# Reading interface edits in a minibinder against a DUF4265 protein

The target is a DUF4265 domain-containing protein from Providencia.

Target sequence: MDNIYTFKASIVNCYTENDVVVIGVGDDPTSPQNYLILSRFDDGEVDDSIGIQTSLSEREYSNAIDKITLEKNTLKIEIKTDKIKDVSFSNILVYLNADHLNYSTLKEYIDTIFHDSSATVIIESF

Starting binder sequence: NKMKDIEQETRKYYAIIIFLEQIIKNVIADNSLDDGEKAEMIDEAKATMEYEKGRFIKAIEEVLQ

Structure prediction before any mutation:
Amino acid sequence: MDNIYTFKASIVNCYTENDVVVIGVGDDPTSPQNYLILSRFDDGEVDDSIGIQTSLSEREYSNAIDKITLEKNTLKIEIKTDKIKDVSFSNILVYLNADHLNYSTLKEYIDTIFHDSSATVIIESF
Amino acid sequence: NKMKDIEQETRKYYAIIIFLEQIIKNVIADNSLDDGEKAEMIDEAKATMEYEKGRFIKAIEEVLQ
């Protein structure tokens, strides 16, 4: 049976540095215990340039995301079947606090990270 | 191959450092924290950054061997 990694986010940081595009999501703005980091590195093949790591992983895993869904109150990630063993989760479910979320920036960053990728990207209107 | 492994380790390091730098910015901007709380949290984040730097260097050394 597959595992679900889940937490409630209180911080969503989107930024770009040295051509590395990053979304950082954590359960505390100053001392996160649980976090999710998505990245796009400007090199190589698109899918291999997209990374995911969590507070429980010892490394970033590339080309691991099958589907990402952004809703008003949740960010959902489905891990590719052949990468579940490496990542240790089949799904990641992050509950978002919409009152503090810069949704337009998060949407732009998701679109940028997954541009031309094989992953399915769903961004719900609200 | 070694170049791909180096790229993967570099991405993990950059992503973690950038995330920690944003944590420091959030601490500085948080008006609910006094100066002592800010200093302690910034010191903790910097200590984590040093730890991650050490892990990165060790990972690169292993790839190059």
């Amino acid at each position: 049976m597959d595992n679900i990694y889940t937490f409630k986010a209180s911080i969503v940081n989107c930024y770009t540095e040295n051509d590395v595009v990053v979304i950082g999501v954590g359960d505390d703005p100053t001392s996160p215990q649980n976090y999710l980091i998505l990245s796009r590195f400007d090199d190589g093949e698109v899918d291999d340039s997209i990374g995911i790591q969590t507070s429980l992983s010892e490394r970033e895993y590339s080309n691991a995301i099958d589907k990402i869904t952004l809703e008003k109150n949740t960010l959902k990630i489905e891990i590719k079947t052949d990468k579940i063993k490496d990542v240790s989760f089949s799904n990641i479910l992050v509950y978002l606090n919409a009152d503090h979320l810069n949704y337009s920036t998060l949407k732009e960053y998701i679109d940028t990270i997954f541009h031309d990728s094989s992953a399915t990207v769903i961004i719900e209107s609200f | 191959n070694k170049m791909k492994d180096i790229e993967q380790e570099t991405r993990k390091y950059y992503a973690i450092i950038i995330f920690l730098e944003q944590i420091i910015k959030n601490v500085i901007a948080d008006n609910s924290l006094d100066d002592g709380e800010k200093a302690e949290m910034i010191d903790e984040a910097k200590a984590t950054m040093e730890y991650e730097k050490g892990r990165f260097i060790k990972a690169i050394e292993e790839v190059l061997q």

All structures and binding outcomes here come from computed predictions of the complex, and none is measured.

## 1. I23Q and A45L

Suppose you are deciding whether to order the I23Q, A45L variant: does it bind better or worse than the starting design? Better, by prediction, and it becomes the reference, the design on which further edits are made and judged.

In the binder's first helix, Ile23 rests against target Thr30 and Pro32. Gln23 instead meets target Ile11 and hydrogen-bonds to Asn13 and the Pro29 backbone. In the second helix, Leu45 reaches target Thr30, where alanine has no lasting contact. Either edit could account for the gain.

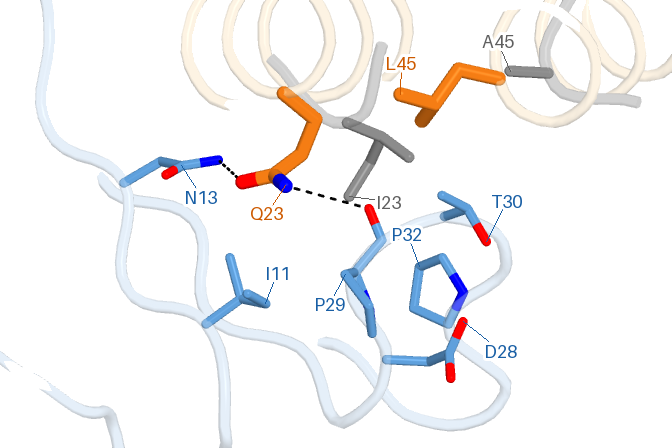
I23Q and A45L near target Ile11, Asn13, Pro29 and Thr30, with old side chains gray, new ones orange and target residues blue. Throughout, dashed lines are the polar contacts of just the one model drawn; only those that persist from model to model count as bonds in the text.

## 2. R11L

If we swap in R11L, does the binder hold the target any differently? Yes, its predicted hold weakens, and the reference stays.

Arg11, in the binder's first helix, lies against target Phe41 and Glu60, forms a salt bridge with Asp43 and hydrogen-bonds to the Asp48 backbone. Leucine keeps only the Phe41 contact, suggesting that nonpolar bulk cannot replace arginine's reach and charged tip.

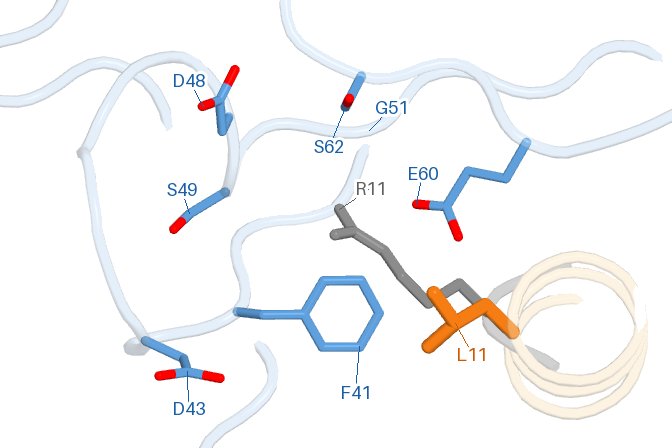
R11L beside target Phe41, Asp43, Asp48 and Glu60.

## 3. L45H

How is binding affected by L45H? Negatively, in the prediction, so leucine stays.

Binder Leu45 sits against target Thr30, whereas the histidine variant cannot be placed reliably. A rigid, polar ring may suit threonine's methyl group less well, though there are no dependable contacts to confirm that.

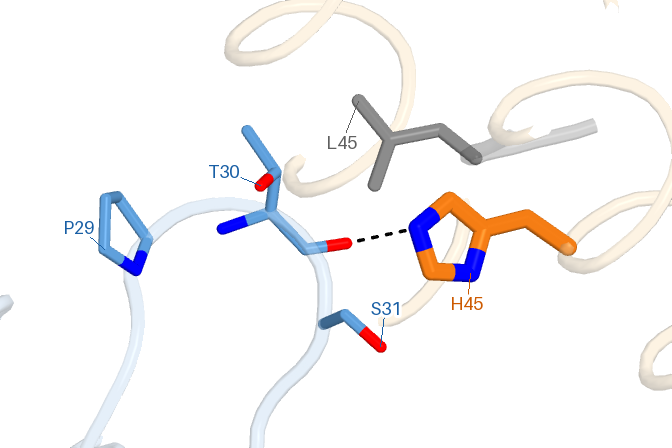
L45H near target Pro29, Thr30 and Ser31.

## 4. L45D

Can you order L45D without worrying about losing binding? No, predicted binding drops sharply, and the edit is set aside.

Again the modelled arrangement is uncertain. Replacing binder Leu45 with a short, charged side chain probably sacrifices the contact with target Thr30 and makes it costly to exclude water there. Both polar replacements point to a nonpolar preference.

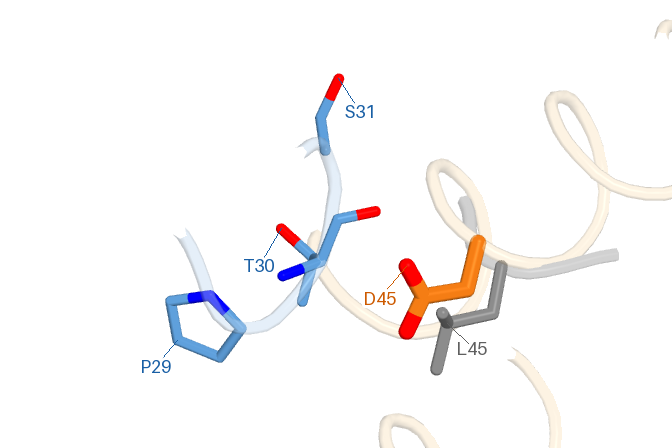
L45D alongside target Pro29, Thr30 and Ser31.

## 5. R11M and K12N

Do R11M and K12N together tend to improve or spoil binding? They are predicted to spoil it, and neither is kept.

Binder Met11 holds none of arginine's contacts, including the salt bridge to target Asp43. Next door, binder Lys12 stretches across target Gln53, Glu58, Arg59 and Glu60, but the shorter Asn12 retains only the Arg59 contact and a hydrogen bond to the Glu58 backbone. Both edits remove positive charge near acidic target residues, and their effects cannot be separated.

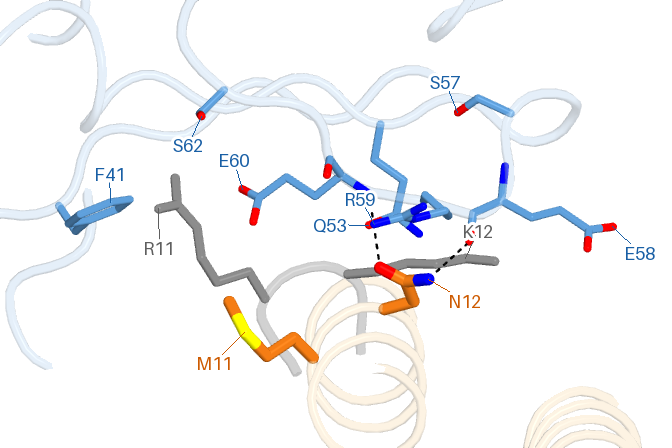
R11M and K12N with target Phe41, Gln53, Glu58, Arg59 and Glu60.

## 6. Q23K

Would a Q23K variant bind better or worse than the reference? Far worse, according to the prediction, so glutamine remains.

Binder Gln23 touches target Ile11 and hydrogen-bonds to Asn13 and the Pro29 backbone. An amide can both donate and accept hydrogen bonds, while lysine is longer, charged and only donates. That mismatch is a plausible cause, but the variant yields no trustworthy arrangement to inspect.

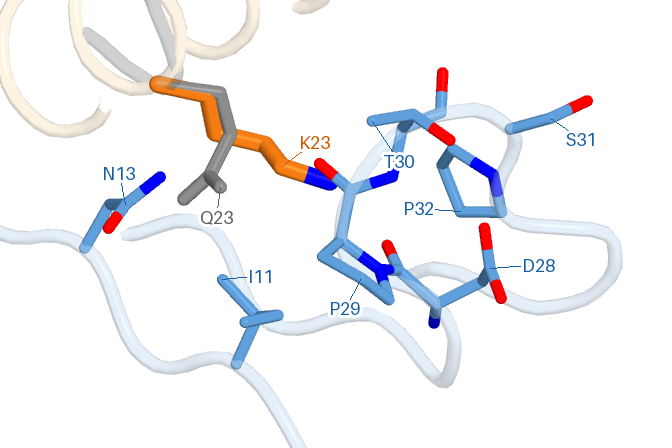
Q23K, laid onto the earlier design's pose, near target Ile11, Asn13 and Pro29.

## 7. E9I

With E9I swapped in, does the binder's hold change? Yes, it is predicted to hold on far better, and this variant becomes the reference.

Glu9, in the binder's first helix, forms a salt bridge with target Arg59, while Ile9 only grazes Glu58 and Arg59. Those contacts alone do not explain the gain. Nearby, binder Gln8 gains a backbone-to-backbone hydrogen bond with target Glu60, and binder Lys12 gains hydrogen bonds to target Tyr35 and Gln53, although bonds to the target's Asp48 and Glu58 backbones disappear. Removing a negative charge near target Glu58 may let the helix settle more favorably.

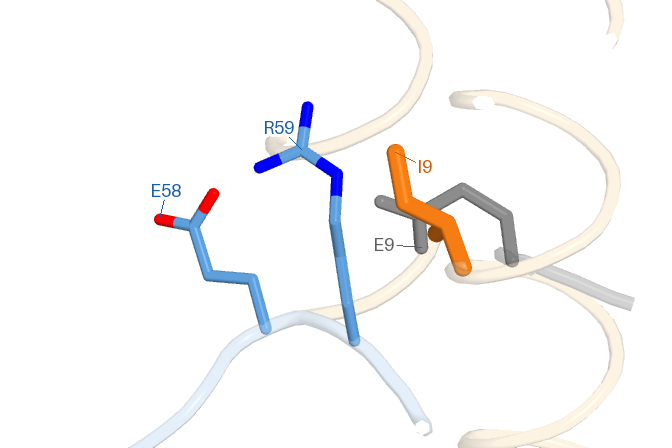
E9I beside target Glu58 and Arg59.

## 8. K12I

What does K12I do to binding? It lowers predicted binding greatly, so lysine stays.

In the reference, binder Lys12 hydrogen-bonds to target Tyr35 and Gln53 and to the backbones of Thr54 and Ser57. Isoleucine leans on target Gln53, Glu60 and Tyr61 but makes none of these bonds. Binder Asp5 also loses its salt bridge to target Arg59. The site appears to need a long side chain ending in a hydrogen-bond donor.

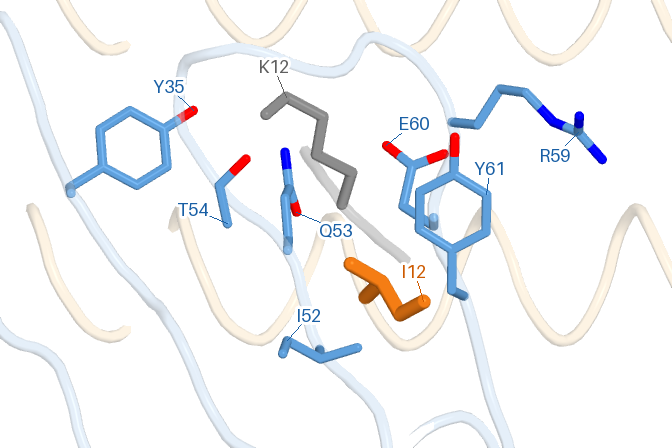
K12I among target Tyr35, Gln53, Thr54, Glu60 and Tyr61.

## 9. Q8R

Is Q8R safe to order if you want to preserve binding? No, binding is expected to drop, and the reference stands.

Binder Gln8 hydrogen-bonds to target Arg59 and touches Tyr61. Arginine gives up both interactions while adding a salt bridge to target Glu60 and hydrogen bonds to Ser62 and the Asp48 backbone. Binder Glu7 also comes close to the like-charged target Asp43. That repulsion and the lost contacts may outweigh the additions.

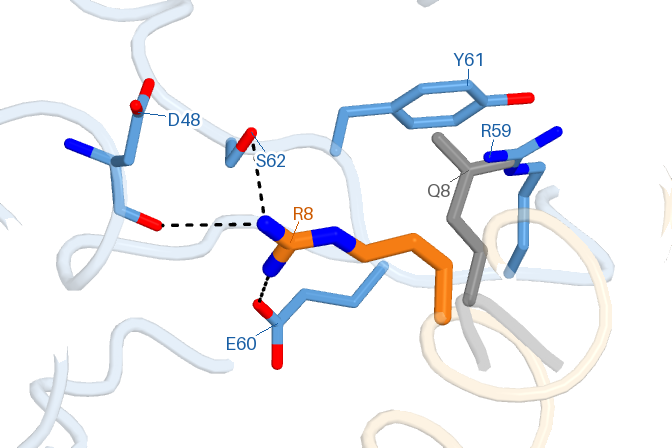
Q8R with target Asp48, Arg59, Glu60, Tyr61 and Ser62.

## 10. Q23E

Is Q23E likely to improve binding or spoil it? It is predicted to spoil it badly and is left behind.

Glutamate has nearly the shape of binder Gln23, but it cannot donate a hydrogen bond to the backbone carbonyl of target Pro29. The variant's placement is unreliable, so this explanation is an inference. With either charge faring poorly, a neutral amide seems the better partner for target Asn13 and Pro29.

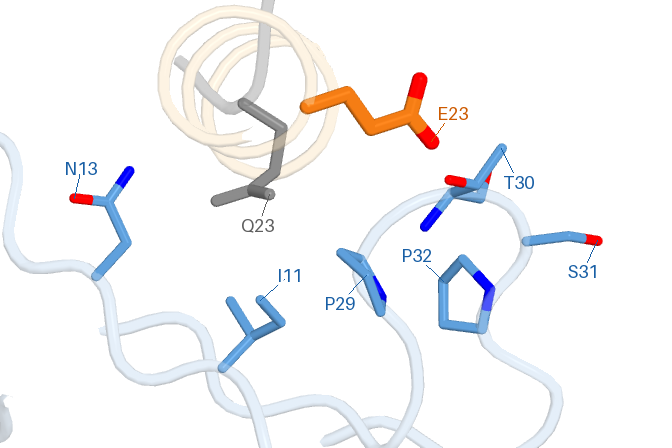
Q23E near target Ile11, Asn13 and Pro29.

## 11. R55S

If you are weighing R55S, should you expect better or worse binding? Worse; computed binding drops, and arginine is retained.

From the binder's second helix, Arg55 hydrogen-bonds to target Tyr35 and the backbones of target Ser55 and Ser57. Serine, presumably too short, makes no lasting contact. Binder Lys12 also loses its bond to the target Thr54 backbone.

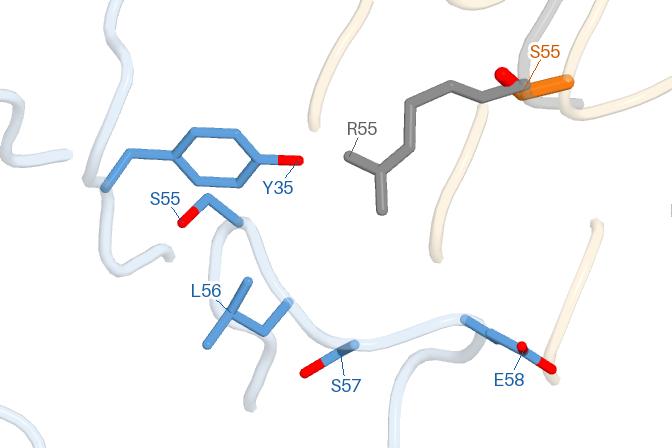
R55S facing target Tyr35, Ser55 and Ser57.

## 12. I9W and M41I

If we introduce I9W and M41I, does the binder hold on any differently? Yes, its modelled hold is far weaker, and both edits are dropped.

Binder Trp9 presses against target Glu58 and Arg59, which isoleucine only brushes. In the second helix, binder Ile41 keeps methionine's contact with target Thr30 but loses Pro29. Binder Lys12 also loses its bonds to the target Thr54 and Ser57 backbones. The large ring may disturb that network, but this pair cannot assign blame to either edit.

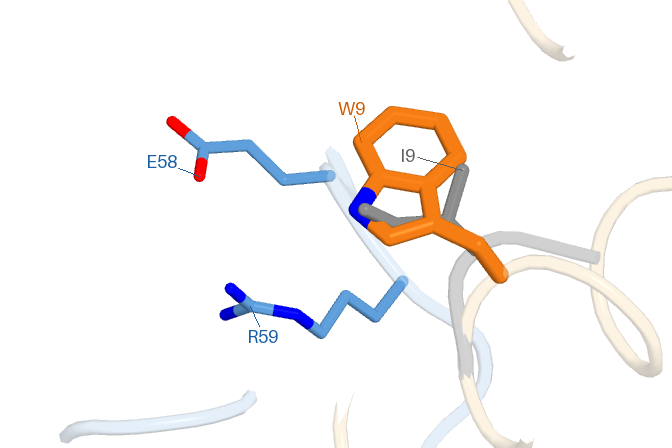
I9W beside target Glu58 and Arg59.

## 13. M41L

How does binding respond to M41L? Hardly at all in the prediction, so the reference keeps methionine.

Like isoleucine, leucine at binder position 41 touches target Thr30 and gives up Pro29. That contact therefore looks dispensable. This casts some suspicion on the tryptophan in the previous variant, although isoleucine branches differently from leucine and could carry its own cost.

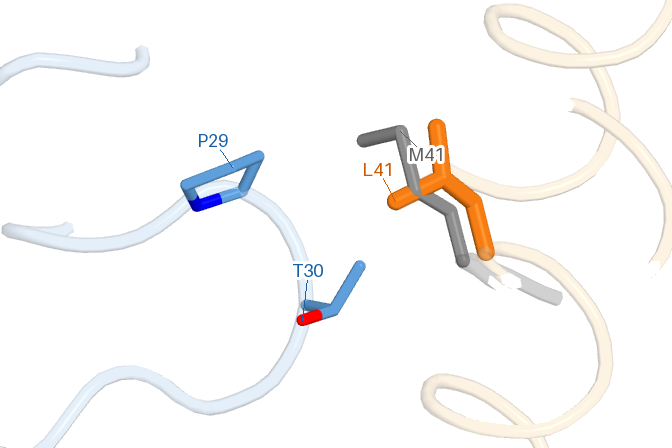
M41L next to target Pro29 and Thr30.

## 14. N26D and A59R

Could you order N26D with A59R and count on keeping binding? No, predicted binding falls, and neither edit carries forward.

In the binder's first helix, Asn26 hydrogen-bonds to target Asn13, which Asp26 scarcely reaches. In the second, binder Arg59 adds a salt bridge to target Glu58, a residue alanine already touches. Binder Lys25 gains a hydrogen bond to target Tyr15, but binder Glu21 approaches the like-charged target Glu17. The losses may outweigh the gains, though neither edit is tested alone.

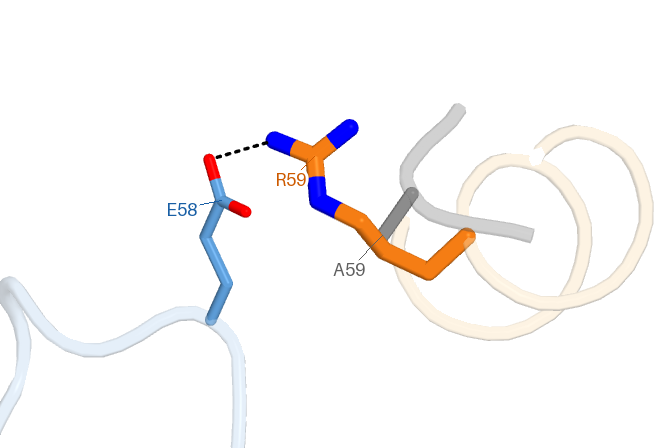
A59R beside target Glu58.

## 15. A15L

Does A15L tend to help binding or harm it? It is predicted to help, and this variant becomes the reference.

Ala15, in the binder's first helix, only skims the target. Leucine reaches target Ile37 and Ser39 on a strand, along with Phe41 and Glu60 in loops, probably filling a partly nonpolar hollow. Elsewhere, binder Lys25 gains a salt bridge with target Glu17, while binder Gln8 loses its hydrogen bond to target Arg59.

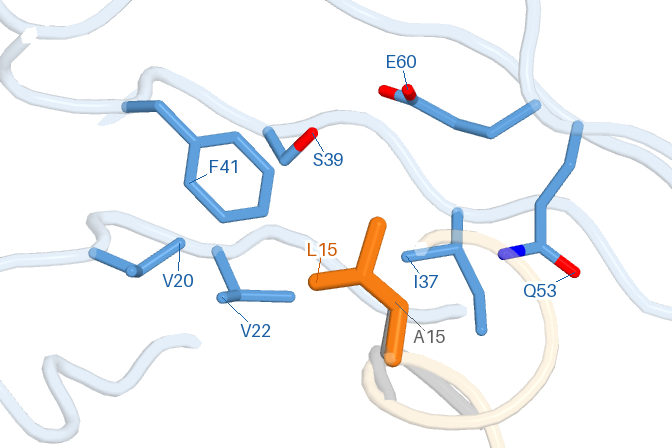
A15L among target Ile37, Ser39, Phe41 and Glu60.

## 16. Q22N

Would ordering Q22N give you a better or a worse binder? Neither; predicted binding is about the same, and glutamine stays.

Binder Gln22 lies against target Asn13 and Tyr15, and the shorter asparagine keeps only Tyr15. Binder Phe19 picks up a contact with target Ile37, which may offset the loss.

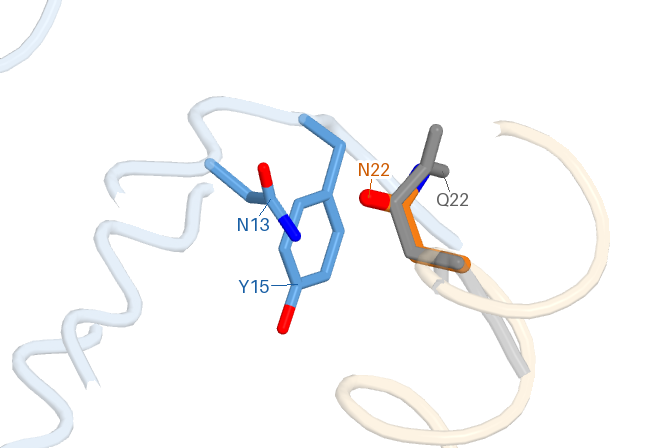
Q22N near target Asn13 and Tyr15.

## 17. E62D

Does swapping in E62D alter the binder's hold? Not really; the predicted hold is much as before, and the reference is unchanged.

Glu62, late in the binder's second helix, sits near the like-charged target Glu58. Aspartate makes no consistent contact, so any repulsion it relieves is probably minor.

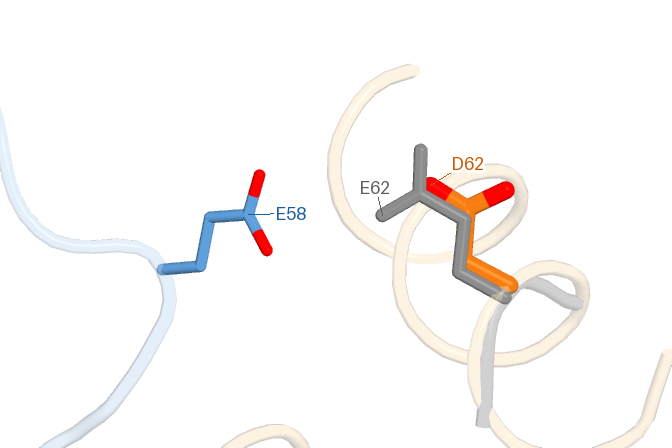
E62D near target Glu58.

## What the target wants from a binder

The best design overall is variant 15, which carries E9I, A15L, I23Q and A45L. It is predicted to bind far better than the start, and its interface is modelled with confidence.

Final binder sequence: NKMKDIEQITRKYYLIIIFLEQQIKNVIADNSLDDGEKAEMIDELKATMEYEKGRFIKAIEEVLQ

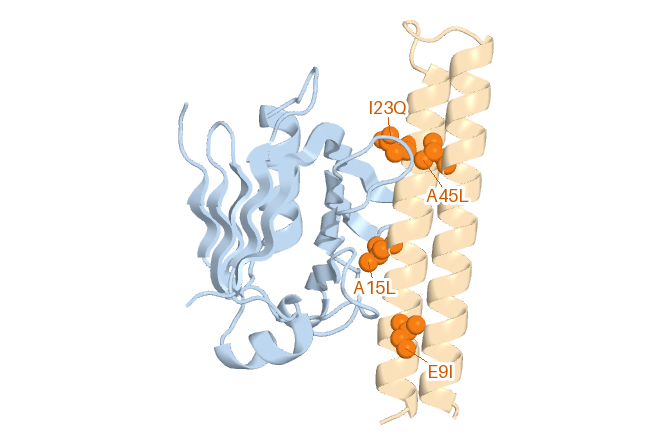
The final complex, with the target pale blue, the binder pale orange and the side chains that differ from the start as orange spheres.

The predictions favor an interface carried mainly by the binder's first helix. Long, positive side chains suit binder positions 11 and 12: arginine pairs with target Asp43, and lysine bonds to target Tyr35, Gln53 and nearby backbone. Binder position 8 does better with glutamine than arginine, and position 9 with isoleucine than glutamate. Binder Leu15 supplies nonpolar bulk against target Ile37 and Phe41, while binder Gln23 offers a neutral amide to target Asn13 and Pro29. Binder Phe19 also lies across the target's strands, though no edit tests it.

On the binder's second helix, the predictions favor nonpolar Leu45 against target Thr30 and a long Arg55 reaching the target's loop backbone. The conservative edits Q22N, M41L and E62D make little difference.

The predictions argue against either charge at binder position 23, histidine or aspartate at 45, and shorter, uncharged replacements at 11, 12 or 55. They also disfavor I9W with M41I and N26D with A59R. A new salt bridge alone is no promise of better predicted binding, especially when existing hydrogen bonds are lost along the way.